# Reading a nanobody's interface with a guanine nucleotide exchange factor

An isoleucine on an exposed strand marked this site on an arthropod guanine nucleotide exchange factor, offering both a backbone to pair with and a hydrophobic side chain to lean against.

Target sequence: MEVLEATDMPLAGKMQVDPVCHREFVRWQEKPCVDNREDLFVARLYREDVLPCLHFPNSHLAAQVLRAIEENCITIEAVTAANPFPRRCSLLEASRVCQYRMRLGDSGAPWHHISQLCRNRITSVCDLFCYLRYIQQGLVRSSLQEMYWEVMRRRRSVALARLGLPSC

Starting nanobody: EVQLVESGGGLVQAGGSLRLSCAASGFTIRFSDVTWYRQAPGKEREWVAAIDFKGSTNYADSVKGRFTISRDNSKNTVYLQMNSLKPEDTAVYYCNVETSPLSSPRFSYWGQGTQVTVSS

All structures and outcomes here came from computational prediction, and none was measured at the bench. Numbering runs sequentially along each chain and follows no antibody scheme.

That isoleucine was Ile76. The nanobody's CDR3 ran alongside it, with Arg106 and Ser108 hydrogen bonding to the strand's backbone while Pro105 and Phe107 supplied nonpolar contacts. Around them, binder Glu98 formed a salt bridge with target Arg103, and other polar contacts reached target Asn72, Glu77 and Tyr134. Each mutant was made from, and compared with, the best design so far, which I call the template.

## The CDR3 turn and outlying CDR1

Ser104Tyr gave a far poorer predicted binder than the starting template. The small CDR3 serine had hydrogen bonded to target Asn72, whereas the tyrosine mutant could not be placed reliably on the target. A phenol carries its hydroxyl much farther from the backbone, so it probably could not reproduce that short-range bond.

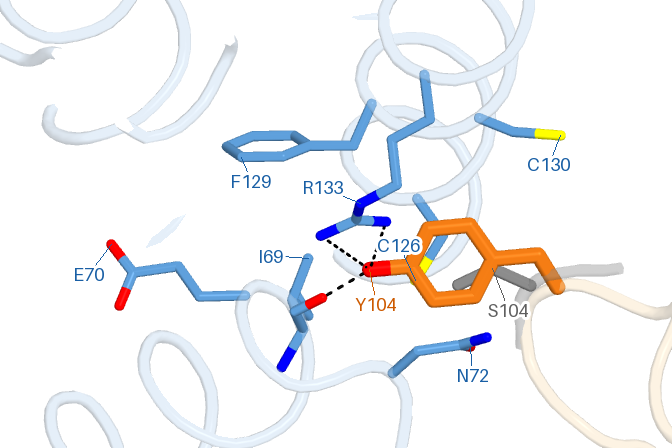
Ser104Tyr, with the old side chain gray, the new one orange and target residues blue, including Asn72, Cys126, Cys130 and Arg133. Throughout, dashed lines are the polar contacts of just the one model drawn; a bond that most other predictions lack is treated as absent in the text.

Arg30Glu, in CDR1, outperformed the template in silico and was carried forward. Neither residue made a lasting contact with the target, so the contacts did not explain the gain. Reversing the charge may have altered longer-range electrostatics or the behavior of the loop.

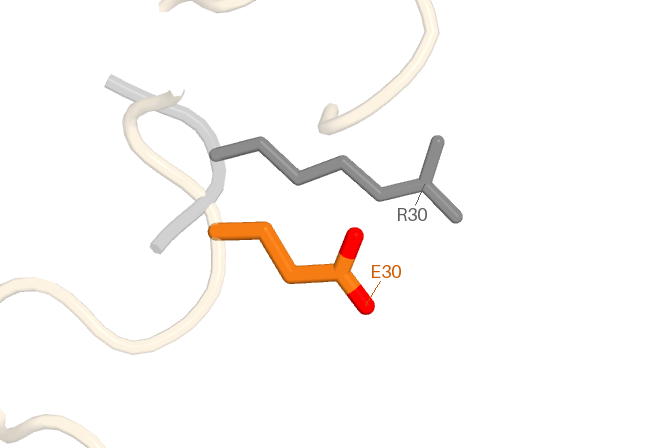
Arg30Glu, with no target residue near enough to be drawn.

## Along the target strand

Phe107Tyr was computed to be strongly unfavorable. In the Glu30 template, this CDR3 phenylalanine rested against target Ile76, and adding a hydroxyl left no dependable binding mode. A polar group may be costly in this nonpolar contact unless it finds a hydrogen-bond partner.

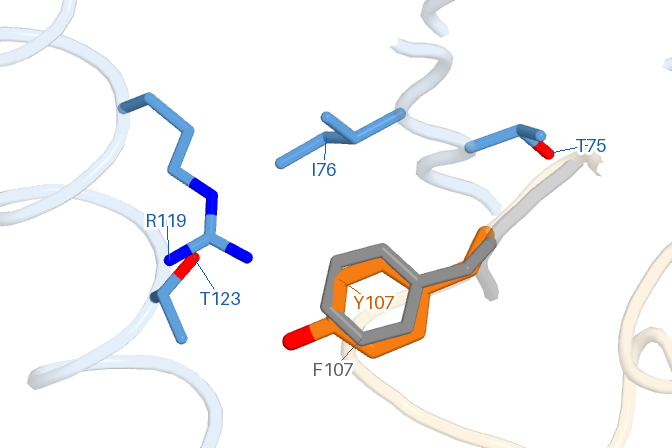
Phe107Tyr laid onto the template's pose, beside target Thr75, Ile76, Arg119 and Thr123.

With Arg106Ile, predicted affinity was much lower. The binder's arginine had paired its backbone with target Ile74 and Ile76 while lying against Thr75, but the mutant had no well-defined placement. Isoleucine has the same backbone groups and usually suits strands, which suggested that arginine's side chain mattered too.

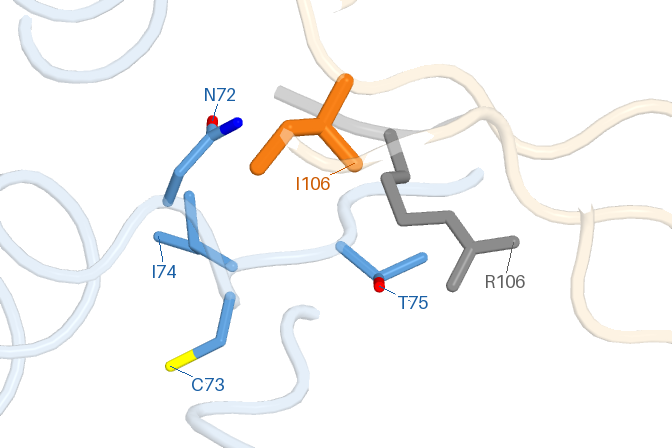
Arg106Ile beside target Asn72, Cys73, Ile74 and Thr75.

Glu98Arg was expected to reduce affinity sharply. The swap removed the CDR3 carboxylate that had paired with target Arg103, and no convincing complex emerged. The likely cause was that an attraction had been replaced by two facing positive charges.

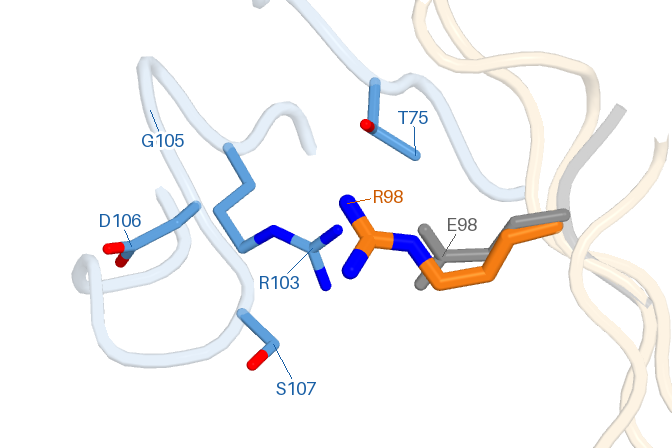
Glu98Arg laid onto the template's pose, near target Thr75, Arg103 and Asp106.

Phe107Ile underperformed by a wide margin in silico. Without the ring that had lain on target Ile76, the nanobody's position became uncertain. Isoleucine is also hydrophobic, so together with the tyrosine result this suggested a need for a side chain both flat and nonpolar.

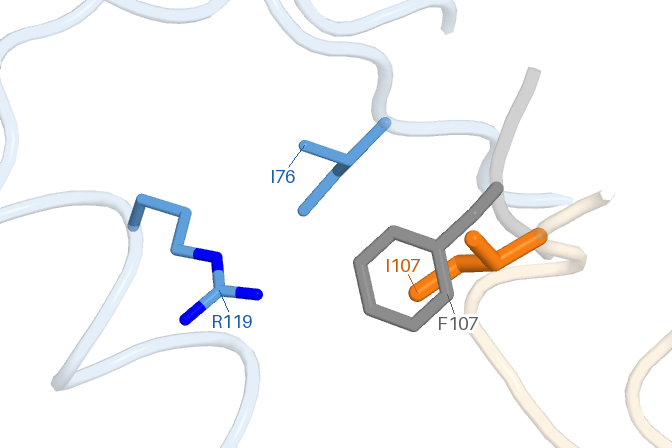
Phe107Ile next to target Ile76 and Arg119.

## Between strand and helix, and the flanking contacts

Pro105Ile made the nanobody a much poorer predicted binder. The proline had nestled between Ile74 and Ile76 on the target's strand and Thr123 and Cys126 on its helix, while the mutant found no reliable fit. Isoleucine kept the nonpolar character, so the missing feature was plausibly proline's compact ring or its restraint on the backbone.

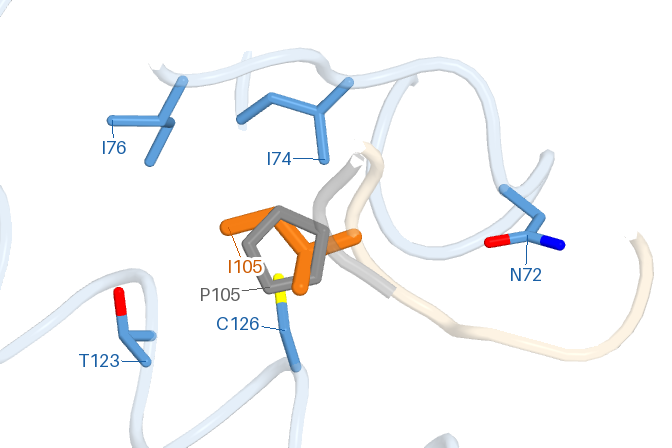
Pro105Ile among target Asn72, Ile74, Ile76, Thr123 and Cys126.

Predicted affinity fell steeply with Ser104Ala. Alanine lacks the hydroxyl of the serine that had bonded to target Asn72, and the modelled complex became ill-defined. Since a small replacement fared as poorly as tyrosine in broad terms, bulk alone was an unlikely explanation, and a precisely placed hydroxyl seemed important.

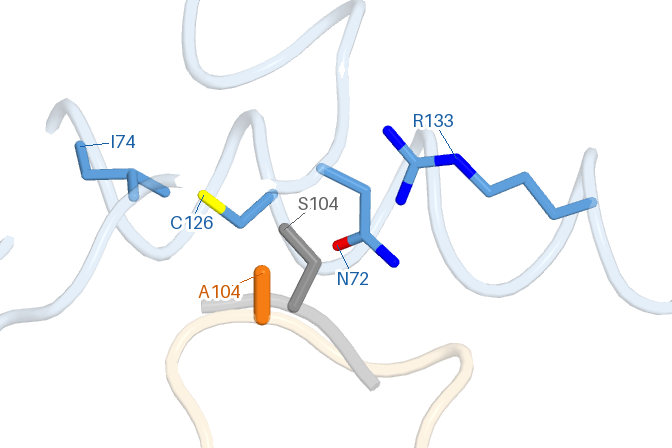
Ser104Ala near target Asn72, Ile74, Cys126 and Arg133.

Asn96Ser, at the base of CDR3, was computed to be highly unfavorable. The asparagine had only grazed target Glu77, yet the serine mutant had no trustworthy placement. So faint a contact did not account for the loss, although the asparagine may have helped support the loop.

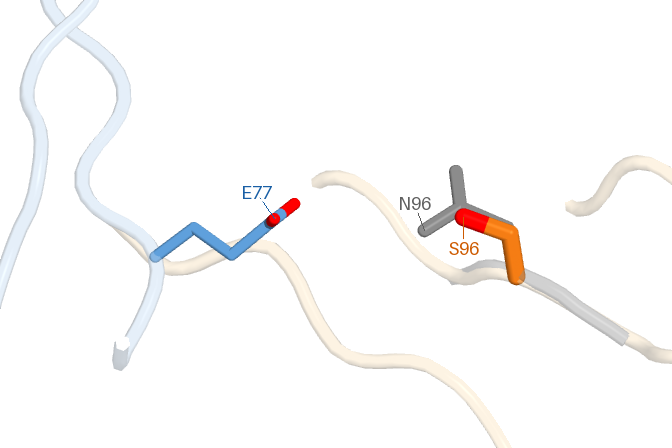
Asn96Ser laid onto the template's pose, with target Glu77.

Pro105Gly greatly underperformed the template in silico. Glycine left no side chain to meet target Ile74, Ile76, Thr123 and Cys126, and no clear binding mode remained. It also loosens the backbone, so either lost packing or a more flexible turn could have been responsible.

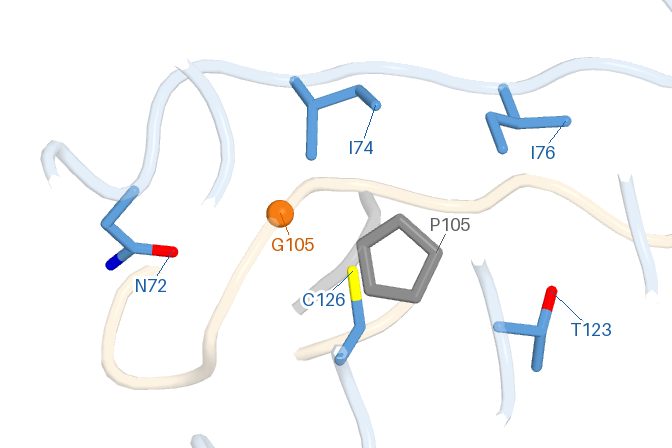
Pro105Gly with target Asn72, Ile74, Ile76, Thr123 and Cys126.

For Leu102Val, predicted affinity was far lower. This CDR3 leucine only brushed target Tyr134 in the template, but with valine the nanobody could not be positioned with any certainty. The contact offered little explanation, though a shorter side chain might have changed the loop's preferred shape.

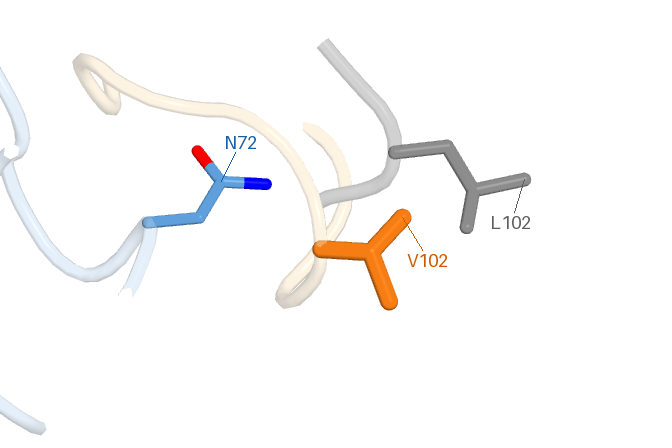
Leu102Val laid onto the template's pose, with target Asn72.

Pro105Trp was expected to reduce affinity severely. Where the proline had fitted between the target's strand and helix, the large indole yielded no credible arrangement. It was probably too bulky, and like isoleucine and glycine it lacked the ring closure that restrains proline's backbone.

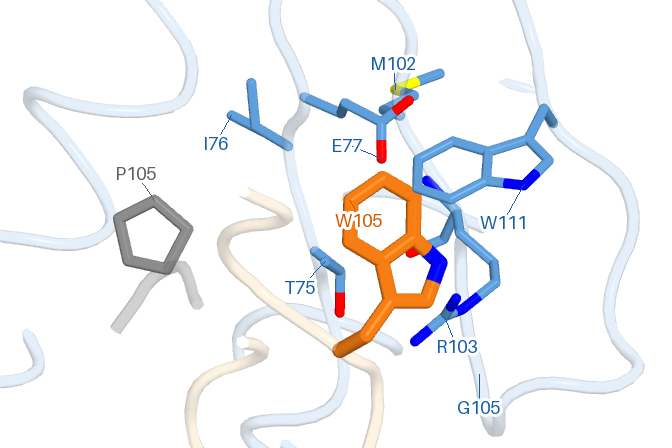
Pro105Trp laid onto the template's pose, with target residues including Thr75, Ile76, Glu77 and Arg103.

Leu102Ala was a far poorer predicted binder than the template. Trimming the leucine, despite its marginal contact with target Tyr134, left the complex unresolved. Alanine is unbranched, so valine's branching could not explain both results, and lost side-chain size was the simpler inference.

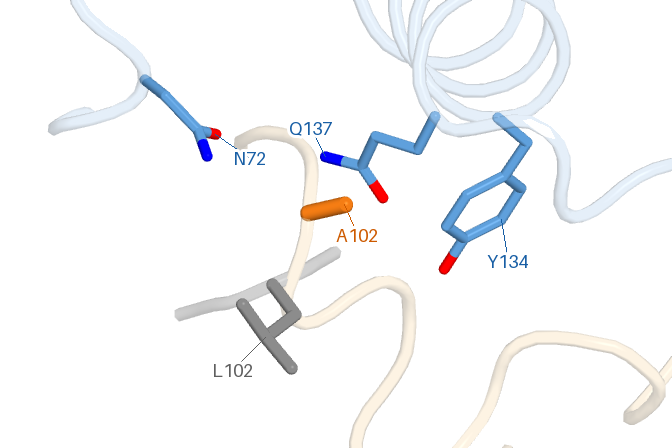
Leu102Ala near target Asn72, Tyr134 and Gln137.

## The backbone pairing beside target Thr75

Arg106Gly was computed to be very unfavorable. Glycine could in principle have kept the backbone bonds to target Ile74 and Ile76, but no reliable complex was found. It had no side chain to lay against target Thr75, and its flexibility probably made an extended strand harder to hold.

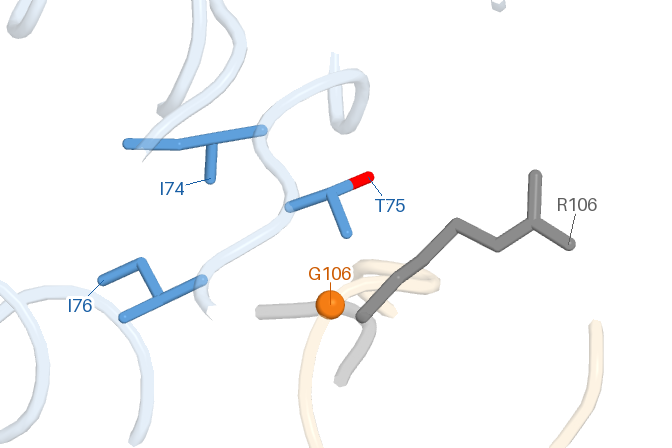
Arg106Gly alongside target Ile74, Thr75 and Ile76.

Arg106Lys underperformed in silico, though less severely than the other swaps at this position. Lysine kept the backbone bond to target Ile74 and lay against Thr75 and Asn72, but the nanobody shifted. Binder Phe31 and Phe53 now met target Tyr134, and binder Ser100 hydrogen bonded to it.

In exchange, target Ile76 lost its backbone bonds to binder positions 106 and 108 and its contact with Phe107, and the salt bridge from binder Glu98 to target Arg103 broke. A long, positive side chain thus seemed a partial substitute, with arginine's extra reach or guanidinium group perhaps needed to keep the strands aligned.

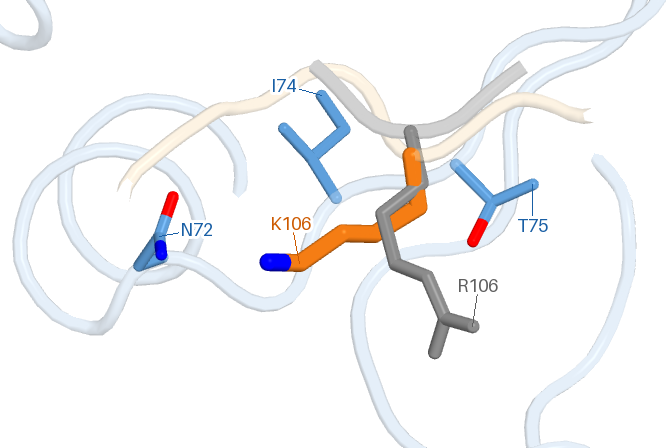
Arg106Lys beside target Asn72, Ile74 and Thr75.

## The loop tip near target Tyr134

Ser103Glu was expected to enhance affinity, and it joined Arg30Glu in the template. The CDR3 serine had made only glancing contact with target Asn72 and Cys130, and glutamate kept these while also brushing Tyr134. It formed no salt bridge or hydrogen bond of its own with the target, so its contacts left the gain largely unexplained.

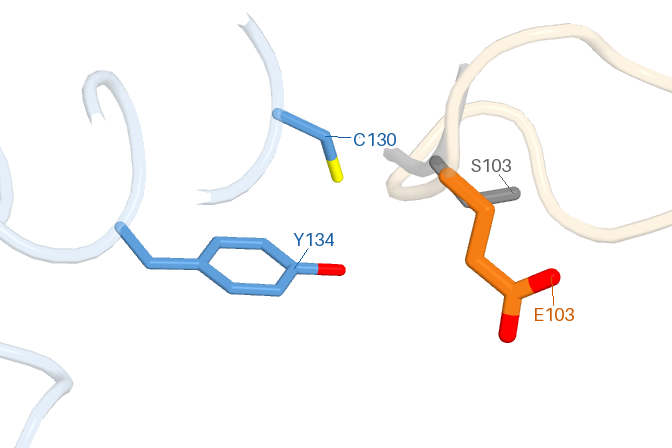
Ser103Glu with target Cys130 and Tyr134.

Leu102Tyr left predicted affinity essentially unchanged and was not kept. In the Glu103 template, the leucine's backbone hydrogen bonded to target Tyr134, and the tyrosine's backbone did the same. Set against valine and alanine, this suggested that a sufficiently large side chain was enough, although those swaps had been made on an earlier template.

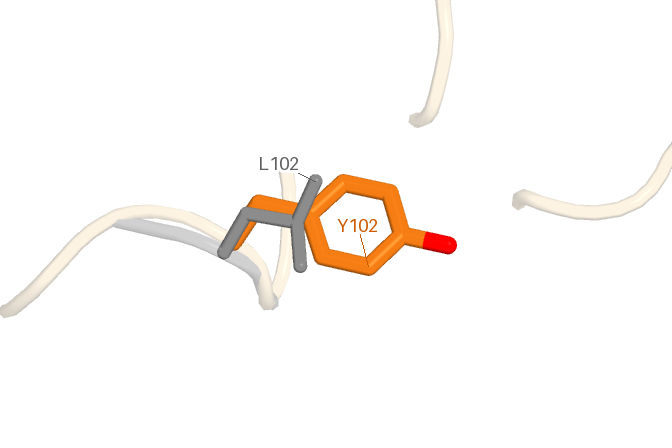
Leu102Tyr, with no target residue close enough to be shown.

## The interface as a whole

The best design overall was Arg30Glu/Ser103Glu, a far better predicted binder than the starting nanobody, although confidence in its modelled interface was only moderate.

Final sequence: EVQLVESGGGLVQAGGSLRLSCAASGFTIEFSDVTWYRQAPGKEREWVAAIDFKGSTNYADSVKGRFTISRDNSKNTVYLQMNSLKPEDTAVYYCNVETSPLESPRFSYWGQGTQVTVSS

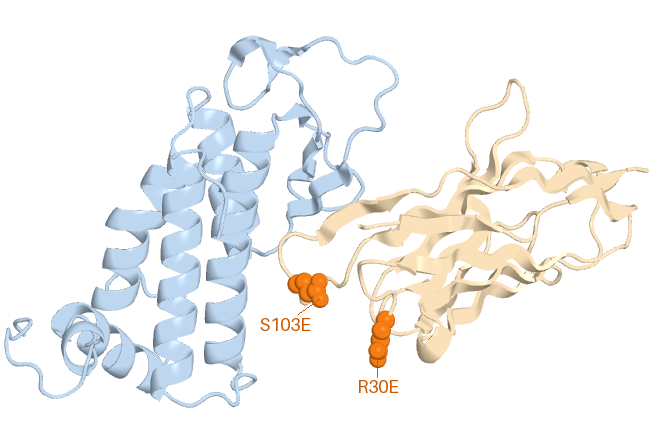
The whole final complex, with the target pale blue, the binder pale orange and the Arg30Glu/Ser103Glu side chains as orange spheres.

The predictions favored a CDR3 that paired with the target strand at Ile74 and Ile76 through the backbones of binder Arg106 and Ser108. On the binder, they preferred a compact proline at 105 between strand and helix, arginine over lysine at 106, and a plain phenyl ring at 107, which met target Ile76 and Arg119 in the final design.

Around that core, they favored a small hydroxyl at binder position 104 for target Asn72 and an acid at binder position 98 for target Arg103. Binder Ser108 and Trp110 hydrogen bonded to target Glu77, and the backbone of binder Pro101 to target Asn72, but none of these was varied. Elsewhere on the binder, the preferences were asparagine at 96, a large residue such as leucine or tyrosine at 102, and glutamates at 30 and 103, where direct contact was absent or light.

The predictions argued against replacing the binder's residues from 104 to 107 even with close relatives, shrinking its side chains at 96 or 102, or setting a positive charge opposite target Arg103.